# Mutating a Two-Helix Interface: A Minibinder Against a DUF2384 Domain-Containing Protein

The target is a DUF2384 domain-containing protein from Aeromicrobium, which may be shown here as a single domain.

Target sequence: MTDPTEKWRQAFRDLQARLLESGVLDLETLRSQRRDPNTAATADWARTQGSAVLVLADAAGPVYPTFQFTDTGDLRPELAPHVAVLQDAGLSPWLVWAWLTEPVALLSGDVPEQIMVTNPRRAGRAVRRYADRYRVGG

Starting minibinder sequence: LEGLTKKQRDAKIKELRVVMKDVQKEYDAMKAAGVPANSKPVVDDAQALEFLGSHATYLENENQ

This is the structural model for those sequences.
């Protein structure tokens, strides 16, 4: 039997590596896509989006999962409200990222971020049901 | 996490509590030693604690 703490650390590192492989933007890359005048403007914009934007702390500064943006660096409007629901419920950003971008049982193996365009009512119900599982005091 | 029995959930919660305590202790020791908050080991532990907390909450809510 291995150390359970090291087992959990490794599982979390593996999850992080898998998600990071799918892509992140650093602040300068996001600035460039958005054509903001400087990274301070981009950071301020991200701050005003609140819980609708998914951001991960990194030693070199914040990084933003790529899947949440349009090709002009705006938040995808079909996703942003659901990211907010999940983060407001208290989910770790890594868990929000994994759930939205990987096949889930609640949707019979469909990937939530993909069906939010094709079946928004079903996606919305799934998001609320999943978020409710994480609310403290529920 | 889905599909677990109550007994399996209880066991997972106990394990998560042990892991959370160990990671919290390491995190607190680094902060007391003055390790910068934006350093990789501190950021890694903060993210791990947040992730573990999410799973613990999920399992506790399933046991309600």
């Amino acid at each position: 039997m291995t150390d359970p703490t090291e087992k959990w650390r490794q599982a979390f590192r593996d999850l992080q590596a898998r998600l990071l492989e799918s892509g992140v933007l650093d602040l300068e890359t996001l600035r460039s896509q958005r054509r903001d005048p400087n990274t301070a403007a981009t950071a301020d914009w991200a701050r005003t989006q609140g819980s609708a934007v998914l951001v991960l702390a990194d030693a070199a500064g914040p990084v933003y999962p790529t899947f949440q943006f349009t090709d002009t660096g705006d938040l995808r409007p079909e996703l942003a409200p659901h990211v907010a629901v999940l983060q407001d419920a208290g989910l770790s950003p890594w868990l929000v990222w994994a759930w939205l971008t990987e096949p889930v049982a609640l949707l019979s193996g469909d990937v939530p971020e993909q069906i939010m365009v094709t079946n928004p009512r079903r996606a919305g119900r799934a998001v609320r049901r999943y978020a409710d599982r994480y609310r403290v005091g529920g | 996490l889905e599909g677990l029995t109550k007994k399996q959930r209880d066991a997972k919660i106990k394990e998560l509590r042990v892991v959370m305590k160990d990671v919290q202790k390491e995190y607190d020791a680094m902060k007391a030693a003055g390790v910068p908050a934006n350093s990789k080991p501190v950021v890694d532990d903060a993210q791990a604690l947040e992730f573990l907390g999410s799973h613990a909450t999920y399992l506790e809510n399933e046991n309600q």

Every structure and every binding outcome described here was inferred by computation; none was observed in an experiment.

1. The first mutant was E15W + Q47W + H55I + Y58F, with the first mutation on the binder's helix 1 and the others on helix 2. It came out far behind the starting design in the prediction, so the starting design was kept. Before the change, E15 packed against the target's P4, and Q47 packed on F12 and W94 while hydrogen-bonding to Q16 and to the backbone of A57. H55 only grazed L95, and Y58 lay against R133 and Y134. The mutant could not be placed on the target with any confidence, so its new contacts are unknown. Tryptophan cannot replace all of glutamine's hydrogen bonding, which may have contributed, but the four mutations cannot be separated.

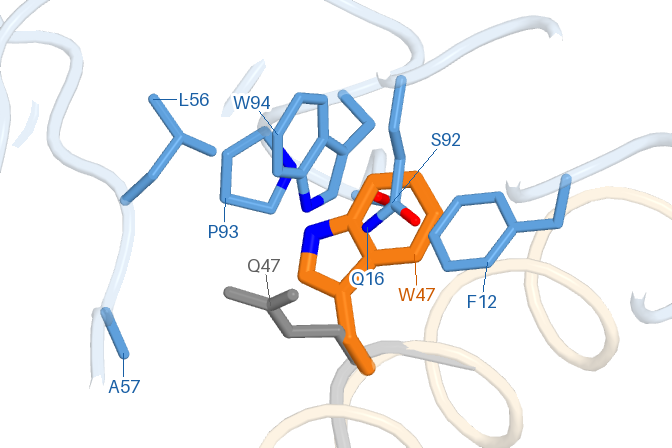
Close-up of Q47W laid onto the earlier design's pose, with target residues F12, Q16, L56, A57, S92, P93 and W94; the old side chain is gray, the new one orange and the target blue. These views use one predicted model apiece and draw its polar contacts as dashes; the text goes by what most predictions agree on, which may be fewer bonds.

2. The next mutant carried E50W, on helix 2. This mutation was predicted to be strongly deleterious, and the starting design remained the best design so far. E50 had packed against S92 and P93 in a target loop and the start of the helix that follows. With W50 the prediction gave no reliable placement, so there are no new contacts to compare. One plausible inference is that the much larger indole ring was too bulky for this spot.

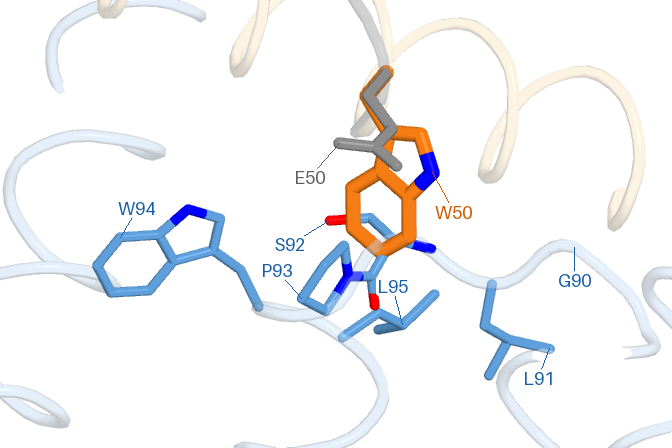
Close-up of E50W laid onto the earlier design's pose, with target residues G90, L91, S92, P93, W94 and L95.

3. Q47N, on helix 2, shortened a side chain while keeping its amide. It came out ahead in the prediction and was carried forward as the best design so far. N47 still packed on the target's F12 and W94 and still hydrogen-bonded to the backbone of A57, but it gave up the bond to Q16. Nearby, V43 gained packing on D58 and H55 gained packing on W8. In exchange, E50 lost P93, F51 lost S92, and S54 lost its hydrogen bond to the backbone of G90. The smaller amide may simply have suited the site better, since the contacts themselves show losses as well as gains.

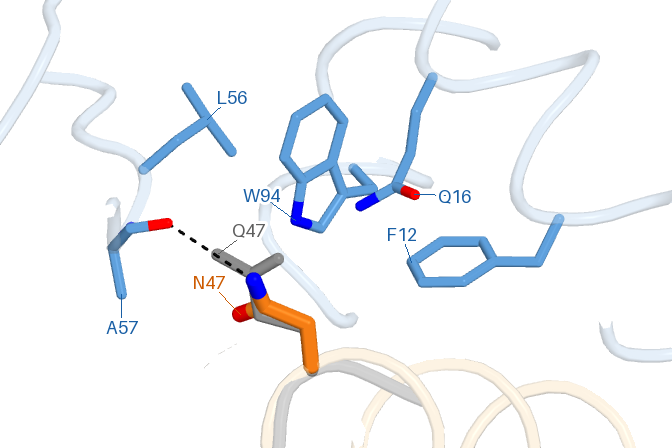
Close-up of Q47N, with target residues F12, Q16, L56, A57 and W94.

4. K12W changed a lysine on helix 1. The mutation was predicted to be strongly deleterious, and the Q47N design was retained. K12 had made only slight contact with the target's W8. On paper, a tryptophan there could have stacked against another aromatic ring, yet the mutant had no trustworthy placement in which to look for such a contact. The side chain's bulk may have been the problem, but the contacts cannot confirm it.

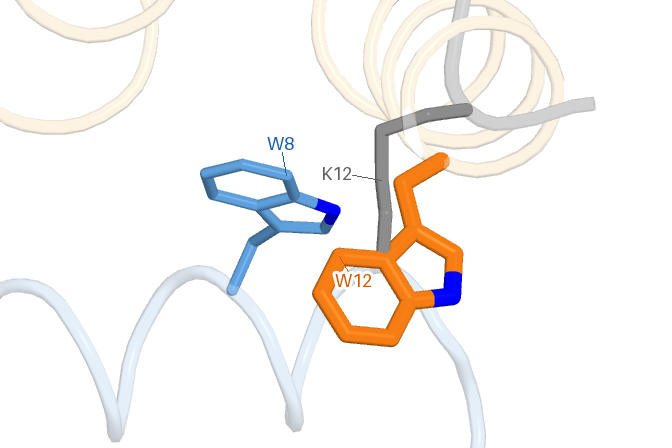
Close-up of K12W laid onto the earlier design's pose, with target residue W8.

5. D45W + N47M + F51L + H55W altered four positions along helix 2. The mutant fell far behind the best design so far in the prediction, and none of its mutations was kept. D45 had formed a salt bridge with the target's R9, and N47 had packed on F12 and W94 while hydrogen-bonding to the backbone of A57. F51 had packed on W8, F12, L15 and L95, and H55 on W8 and L95. The mutant's own placement was too uncertain to read. Losing the negative charge opposite R9 is one likely cost, though no single mutation can be blamed.

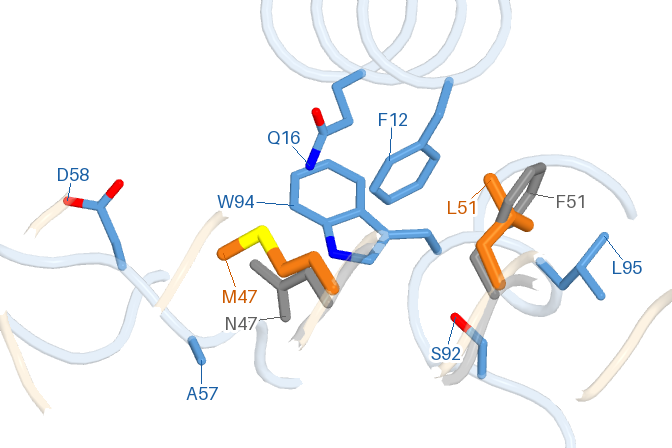
Close-up of F51L and N47M laid onto the earlier design's pose, with target residues F12, Q16, A57, D58, S92, W94 and L95.

6. E26I + S39G + F51V + N61Q spanned helix 1, the loop between the helices, and helix 2. It was predicted to be much worse than the best design so far, which therefore stood unchanged. E26 had formed a salt bridge with the target's R9, while S39 had only brushed A59. F51 had packed on W8, F12, L15 and L95, and N61 had packed on R133 and hydrogen-bonded to the backbone of R133 and R135. No dependable placement was found for the mutant. Isoleucine cannot pair with the charge on R9, which may have hurt, but the other mutations may have mattered as much.

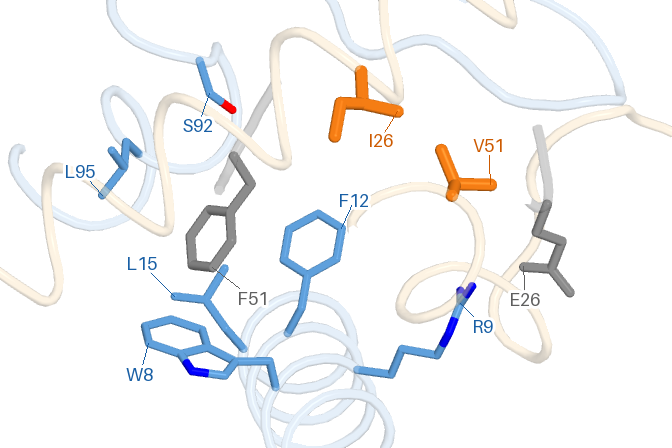
Close-up of F51V and E26I laid onto the earlier design's pose, with target residues W8, R9, F12, L15, S92 and L95.

7. D45N, on helix 2, removed a negative charge with almost no change in size. The mutation was predicted to be neutral, and D45 was retained in the best design so far. The aspartate's salt bridge with the target's R9 gave way to a hydrogen bond between N45 and the same arginine. The likely inference is that a polar partner for R9 served about as well here as a charged one.

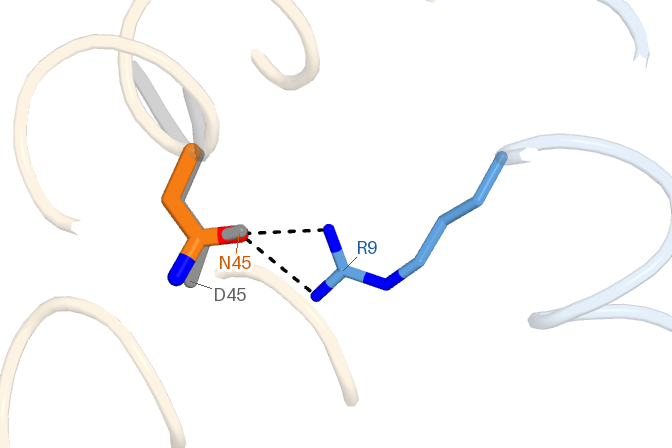
Close-up of D45N, with target residue R9.

8. T57L placed a larger, fully nonpolar side chain near the end of helix 2. It came out behind in the prediction, so T57 stayed. T57 had packed on the target's Y134; L57 kept that contact and added V136. Elsewhere, the binder's E15 gained a salt bridge with the target's K7. These changes look favorable on their face, so the contacts do not explain the result.

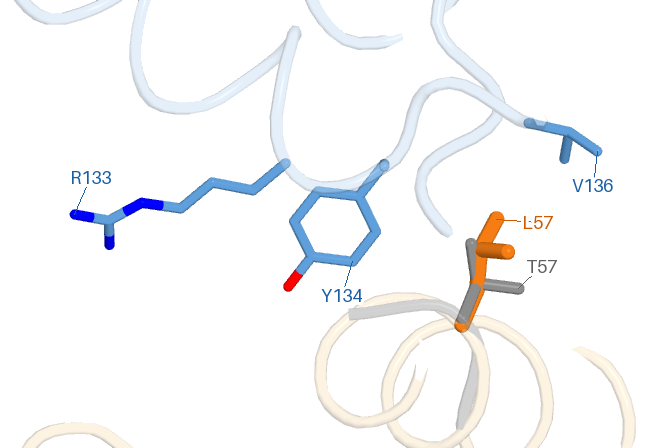
Close-up of T57L, with target residues R133, Y134 and V136.

9. A48W replaced a small helix 2 residue with the largest aromatic one. The mutant came out far behind in the prediction, leaving the Q47N design as the best so far. A48 had packed only on the target's F12, whereas W48 packed on W8, R9 and F12. At the same time, the binder's K12 came close to the target's K7, a pairing of like charges, and D22 lost its packing on T5. The wider contact at position 48 evidently did not pay for itself in the prediction, perhaps because the indole was too large.

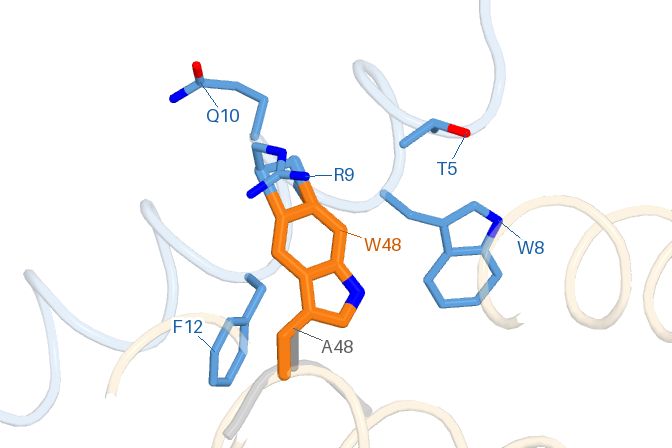
Close-up of A48W, with target residues T5, W8, R9, Q10 and F12.

10. V19Q put a polar amide in place of a nonpolar side chain on helix 1. This mutation was predicted to be strongly deleterious, and V19 was kept. The valine had packed on the target's P4, T5 and W8; the glutamine held on to W8 alone. Neighboring contacts weakened as well: E15 no longer packed on P4, and D22 lost both its hydrogen bond to T5 and its packing there. A polar side chain was probably a poor match for a surface that includes proline and tryptophan.

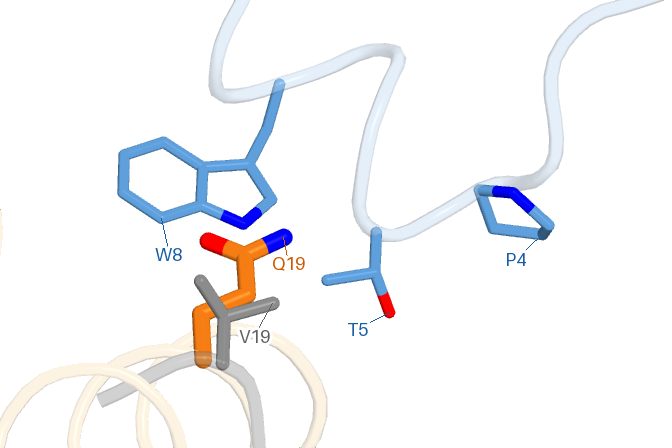
Close-up of V19Q, with target residues P4, T5 and W8.

11. D22Y, also on helix 1, exchanged a small acid for a large aromatic residue. The mutant was predicted to be far worse, so D22 remained in the best design so far. D22 had sat near the target's D3, an unfavorable pairing of like charges, but it also hydrogen-bonded to T5 and packed on it. Y22 removed the repulsion yet only skimmed T5. Losing the closer contact with T5 may have outweighed the relief in charge.

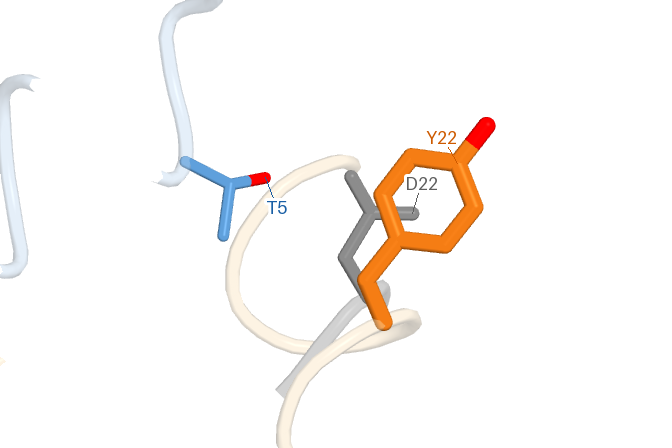
Close-up of D22Y, with target residue T5.

12. E2Q + V19W + H55D + T57V touched the binder's first loop and both helices. Together the mutations were predicted to be strongly deleterious, and all were dropped. Position 2 made slight contact with the target's A105 and Y130 before and after. W19 kept T5 and W8 but lost P4, and E15 lost P4 too. D55 gave up W8 and was left just touching L95, while V57 still packed on Y134. A charged aspartate suits neighbors such as W8 and L95 poorly, although its share of the loss cannot be isolated.

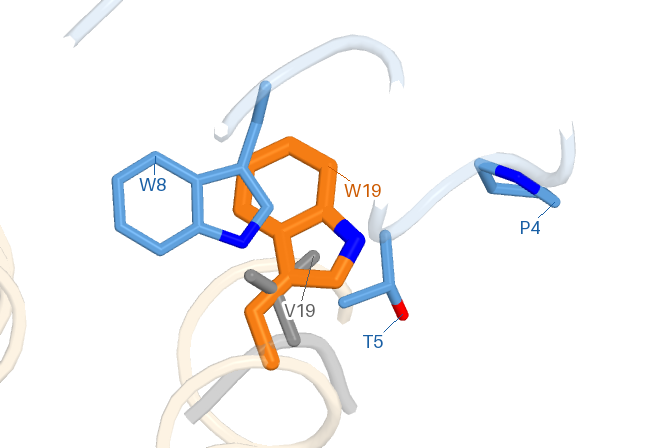
Close-up of V19W, with target residues P4, T5 and W8.

13. N61P placed a proline near the end of helix 2. It came out far behind in the prediction, and N61 was retained. The asparagine had packed on the target's R133 and hydrogen-bonded to the backbone of R133 and R135. P61 kept no lasting contact with the target, and a new hydrogen bond from N47 to W94 did not rescue the mutant. Proline's side chain cannot hydrogen-bond, which plausibly accounts for at least part of the loss.

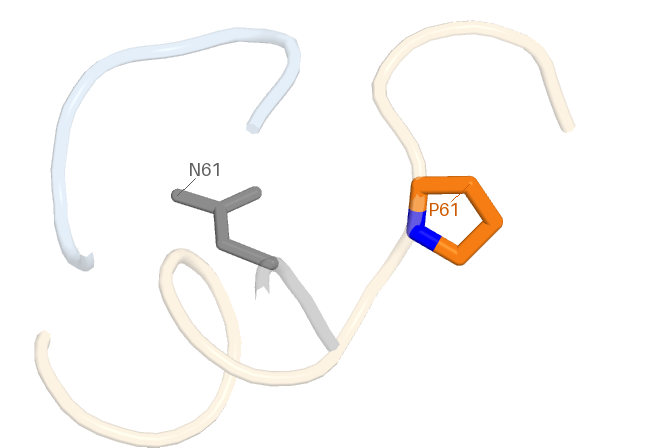
Close-up of N61P, with the old binder laid onto the new pose and no target residue close enough to be drawn.

14. A48F returned to the middle of helix 2 with a phenylalanine. The mutation was predicted to be beneficial, and F48 joined N47 in the best design so far. Where A48 had packed on the target's F12, F48 packed on W8, R9 and F12. E15 gained a hydrogen bond to W8, while D22 lost its packing on T5. W48 had reached the same target residues and fared far worse, so the contacts at this position do not tell the two apart; phenylalanine's smaller ring may be the better fit.

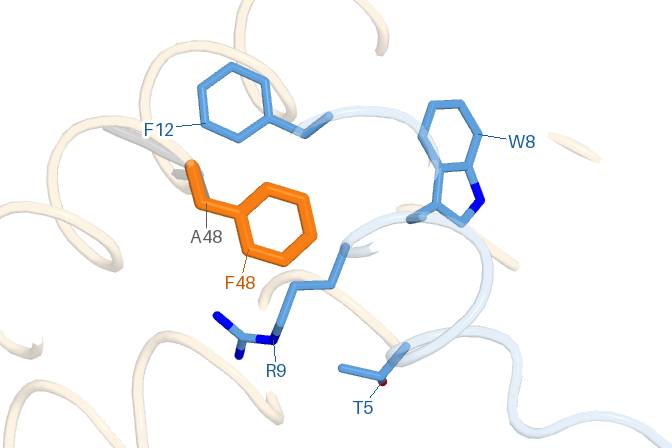
Close-up of A48F, with target residues T5, W8, R9 and F12.

15. N38K introduced a positive charge in the loop between the helices. It was predicted to be strongly deleterious, and N38 stayed in place. N38 had made only marginal contact with the target's A59, so little direct interaction was at stake. The mutant had no credible placement, and the contacts offer no explanation for so large a drop.

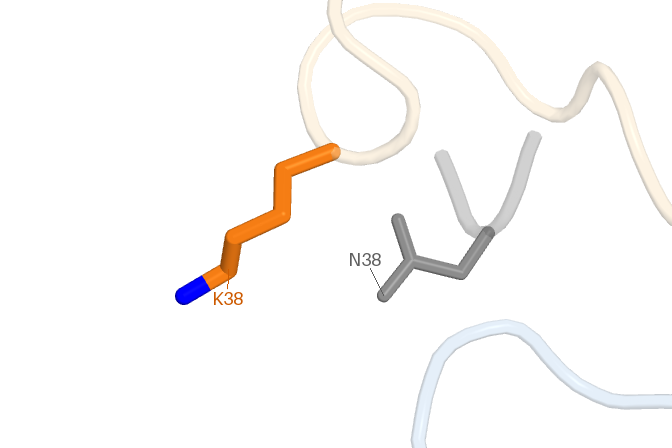
Close-up of N38K laid onto the earlier design's pose, with no target residue close enough to be drawn.

16. D45E + E50T + N61T + E62D made four modest substitutions on helix 2. The mutant came out behind the best design so far, which was left unchanged. E45 preserved the salt bridge with the target's R9, T50 packed on S92, and D62 both packed on R133 and formed a salt bridge with it. T61 still packed on R133 and hydrogen-bonded to its backbone but lost the bond to the backbone of R135. Farther away, E2 lost a salt bridge with R133, and D22 lost its hydrogen bond to T5. Those lost polar contacts may have outweighed the gains, but the group cannot be divided.

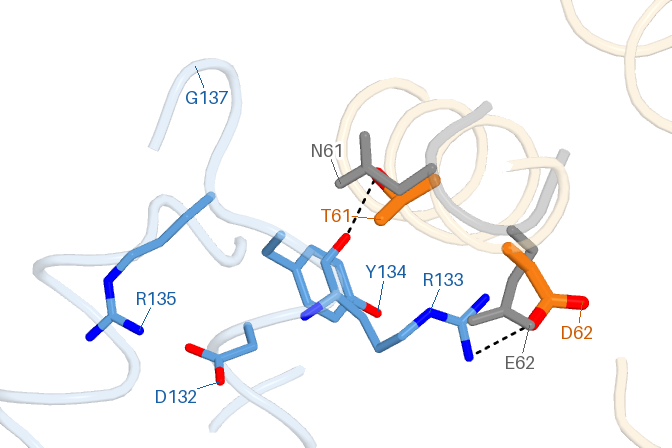
Close-up of N61T and E62D, with target residues D132, R133, Y134, R135 and G137.

17. V19M exchanged one nonpolar side chain on helix 1 for a longer one. It was predicted to be deleterious, and V19 was kept. M19 packed on the same target residues as the valine, P4, T5 and W8. The differences appeared at its neighbors: E15 lost its hydrogen bond to W8, and D22 lost its bond to T5. The longer side chain may have disturbed those contacts.

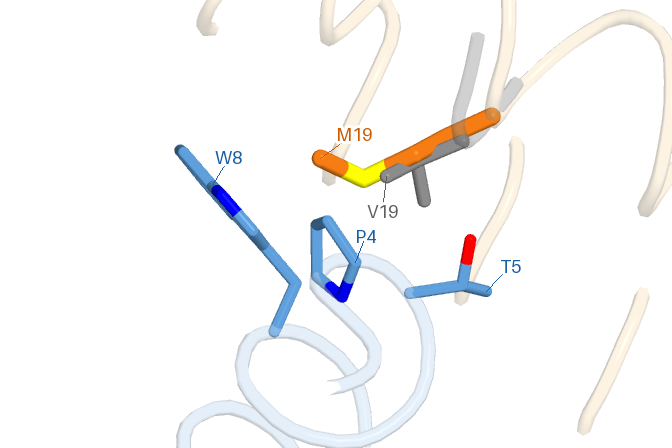
Close-up of V19M, with target residues P4, T5 and W8.

18. K40W set a tryptophan at the beginning of helix 2. The mutant was predicted to be far worse than the best design so far, so K40 remained. The lysine had barely met the target's A59. No sound placement emerged for W40, and such a slight original contact does not explain the size of the loss.

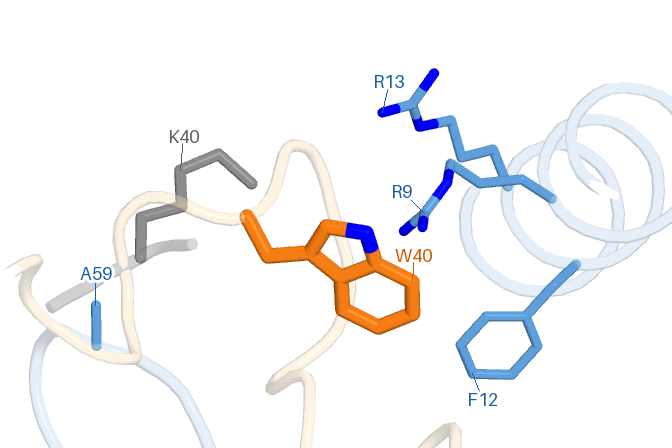
Close-up of K40W laid onto the earlier design's pose, with target residues R9, F12, R13 and A59.

19. G3N + K12I + D22K + T57I combined changes in the first loop and both helices. It came out ahead in the prediction, and all four mutations were carried forward. Position 3 had no lasting target contact before or after. K12 had packed on the target's W8 while lying near the like charge of K7; I12 kept W8 without that repulsion. D22 had hydrogen-bonded to T5, whereas K22 packed on T5 and formed a salt bridge with D3. I57 kept Y134 and added V136. Better charge matching on helix 1 is a reasonable inference, but the credit belongs to the group.

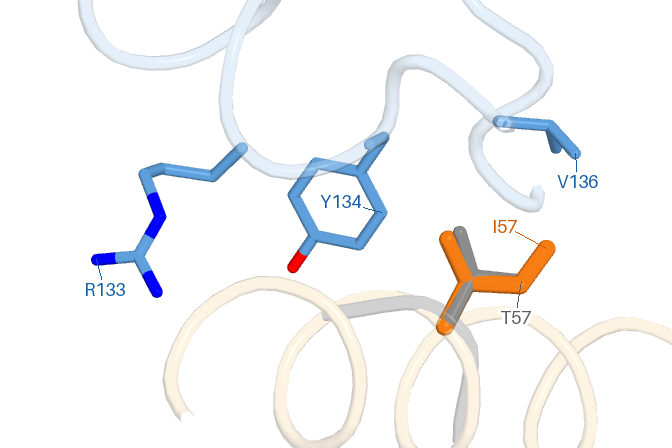
Close-up of T57I, with target residues R133, Y134 and V136.

The last mutant was the best overall, and it was predicted to be far better than the starting design. It carries G3N, K12I, D22K, Q47N, A48F and T57I.

Final minibinder sequence: LENLTKKQRDAIIKELRVVMKKVQKEYDAMKAAGVPANSKPVVDDANFLEFLGSHAIYLENENQ

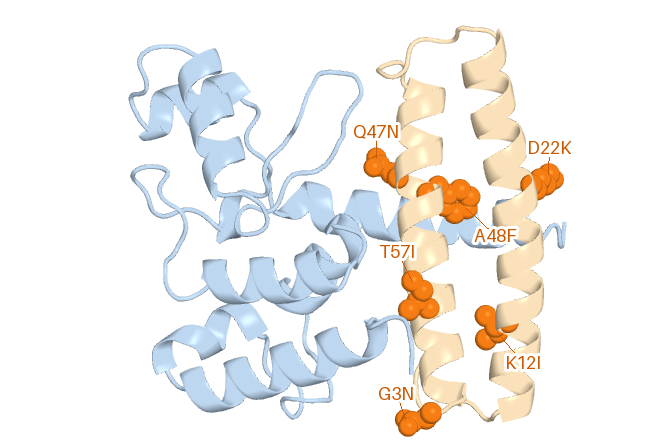
The whole final complex, with the target in pale blue, the binder in pale orange and the side chains that differ from the start as orange spheres.

**What this target wants from a binder**

The predictions favor two helices that share the target's W8. On helix 1, position 19 wants a compact nonpolar side chain: valine outdid glutamine and methionine, and tryptophan appeared there only in a losing group. Position 12 tolerated isoleucine within a winning group but not tryptophan. Position 22 faces D3 and T5; tyrosine failed there, while lysine, which can pair with D3, succeeded only as part of a group.

On helix 2, position 48 favors phenylalanine over both alanine and tryptophan, and position 47 favors asparagine over glutamine. Position 45 needs a polar partner for R9, with aspartate and asparagine about equal. Position 61 favors asparagine, which hydrogen-bonds to the backbone of R133 and R135; proline was costly, and glutamine and threonine appeared only in losing groups. At position 57, leucine was worse than threonine, while isoleucine was accepted only in company, so its own value is unsettled.

E26 and E62 offer negative charge to R9 and R133, and F51, H55 and Y58 supply aromatic packing. These are sensible features to keep, but their replacements were tried only in groups.

The clearest caution concerns tryptophan: every mutant that introduced one came out far behind, including single mutations at positions 12, 40, 48 and 50. Changes at the edge also deserve care, since N38K was costly despite slight contact. Finally, reaching more of the target is not enough. W48 and L57 both did so and still lost ground, so the predictions favor fit and matched chemistry over sheer size.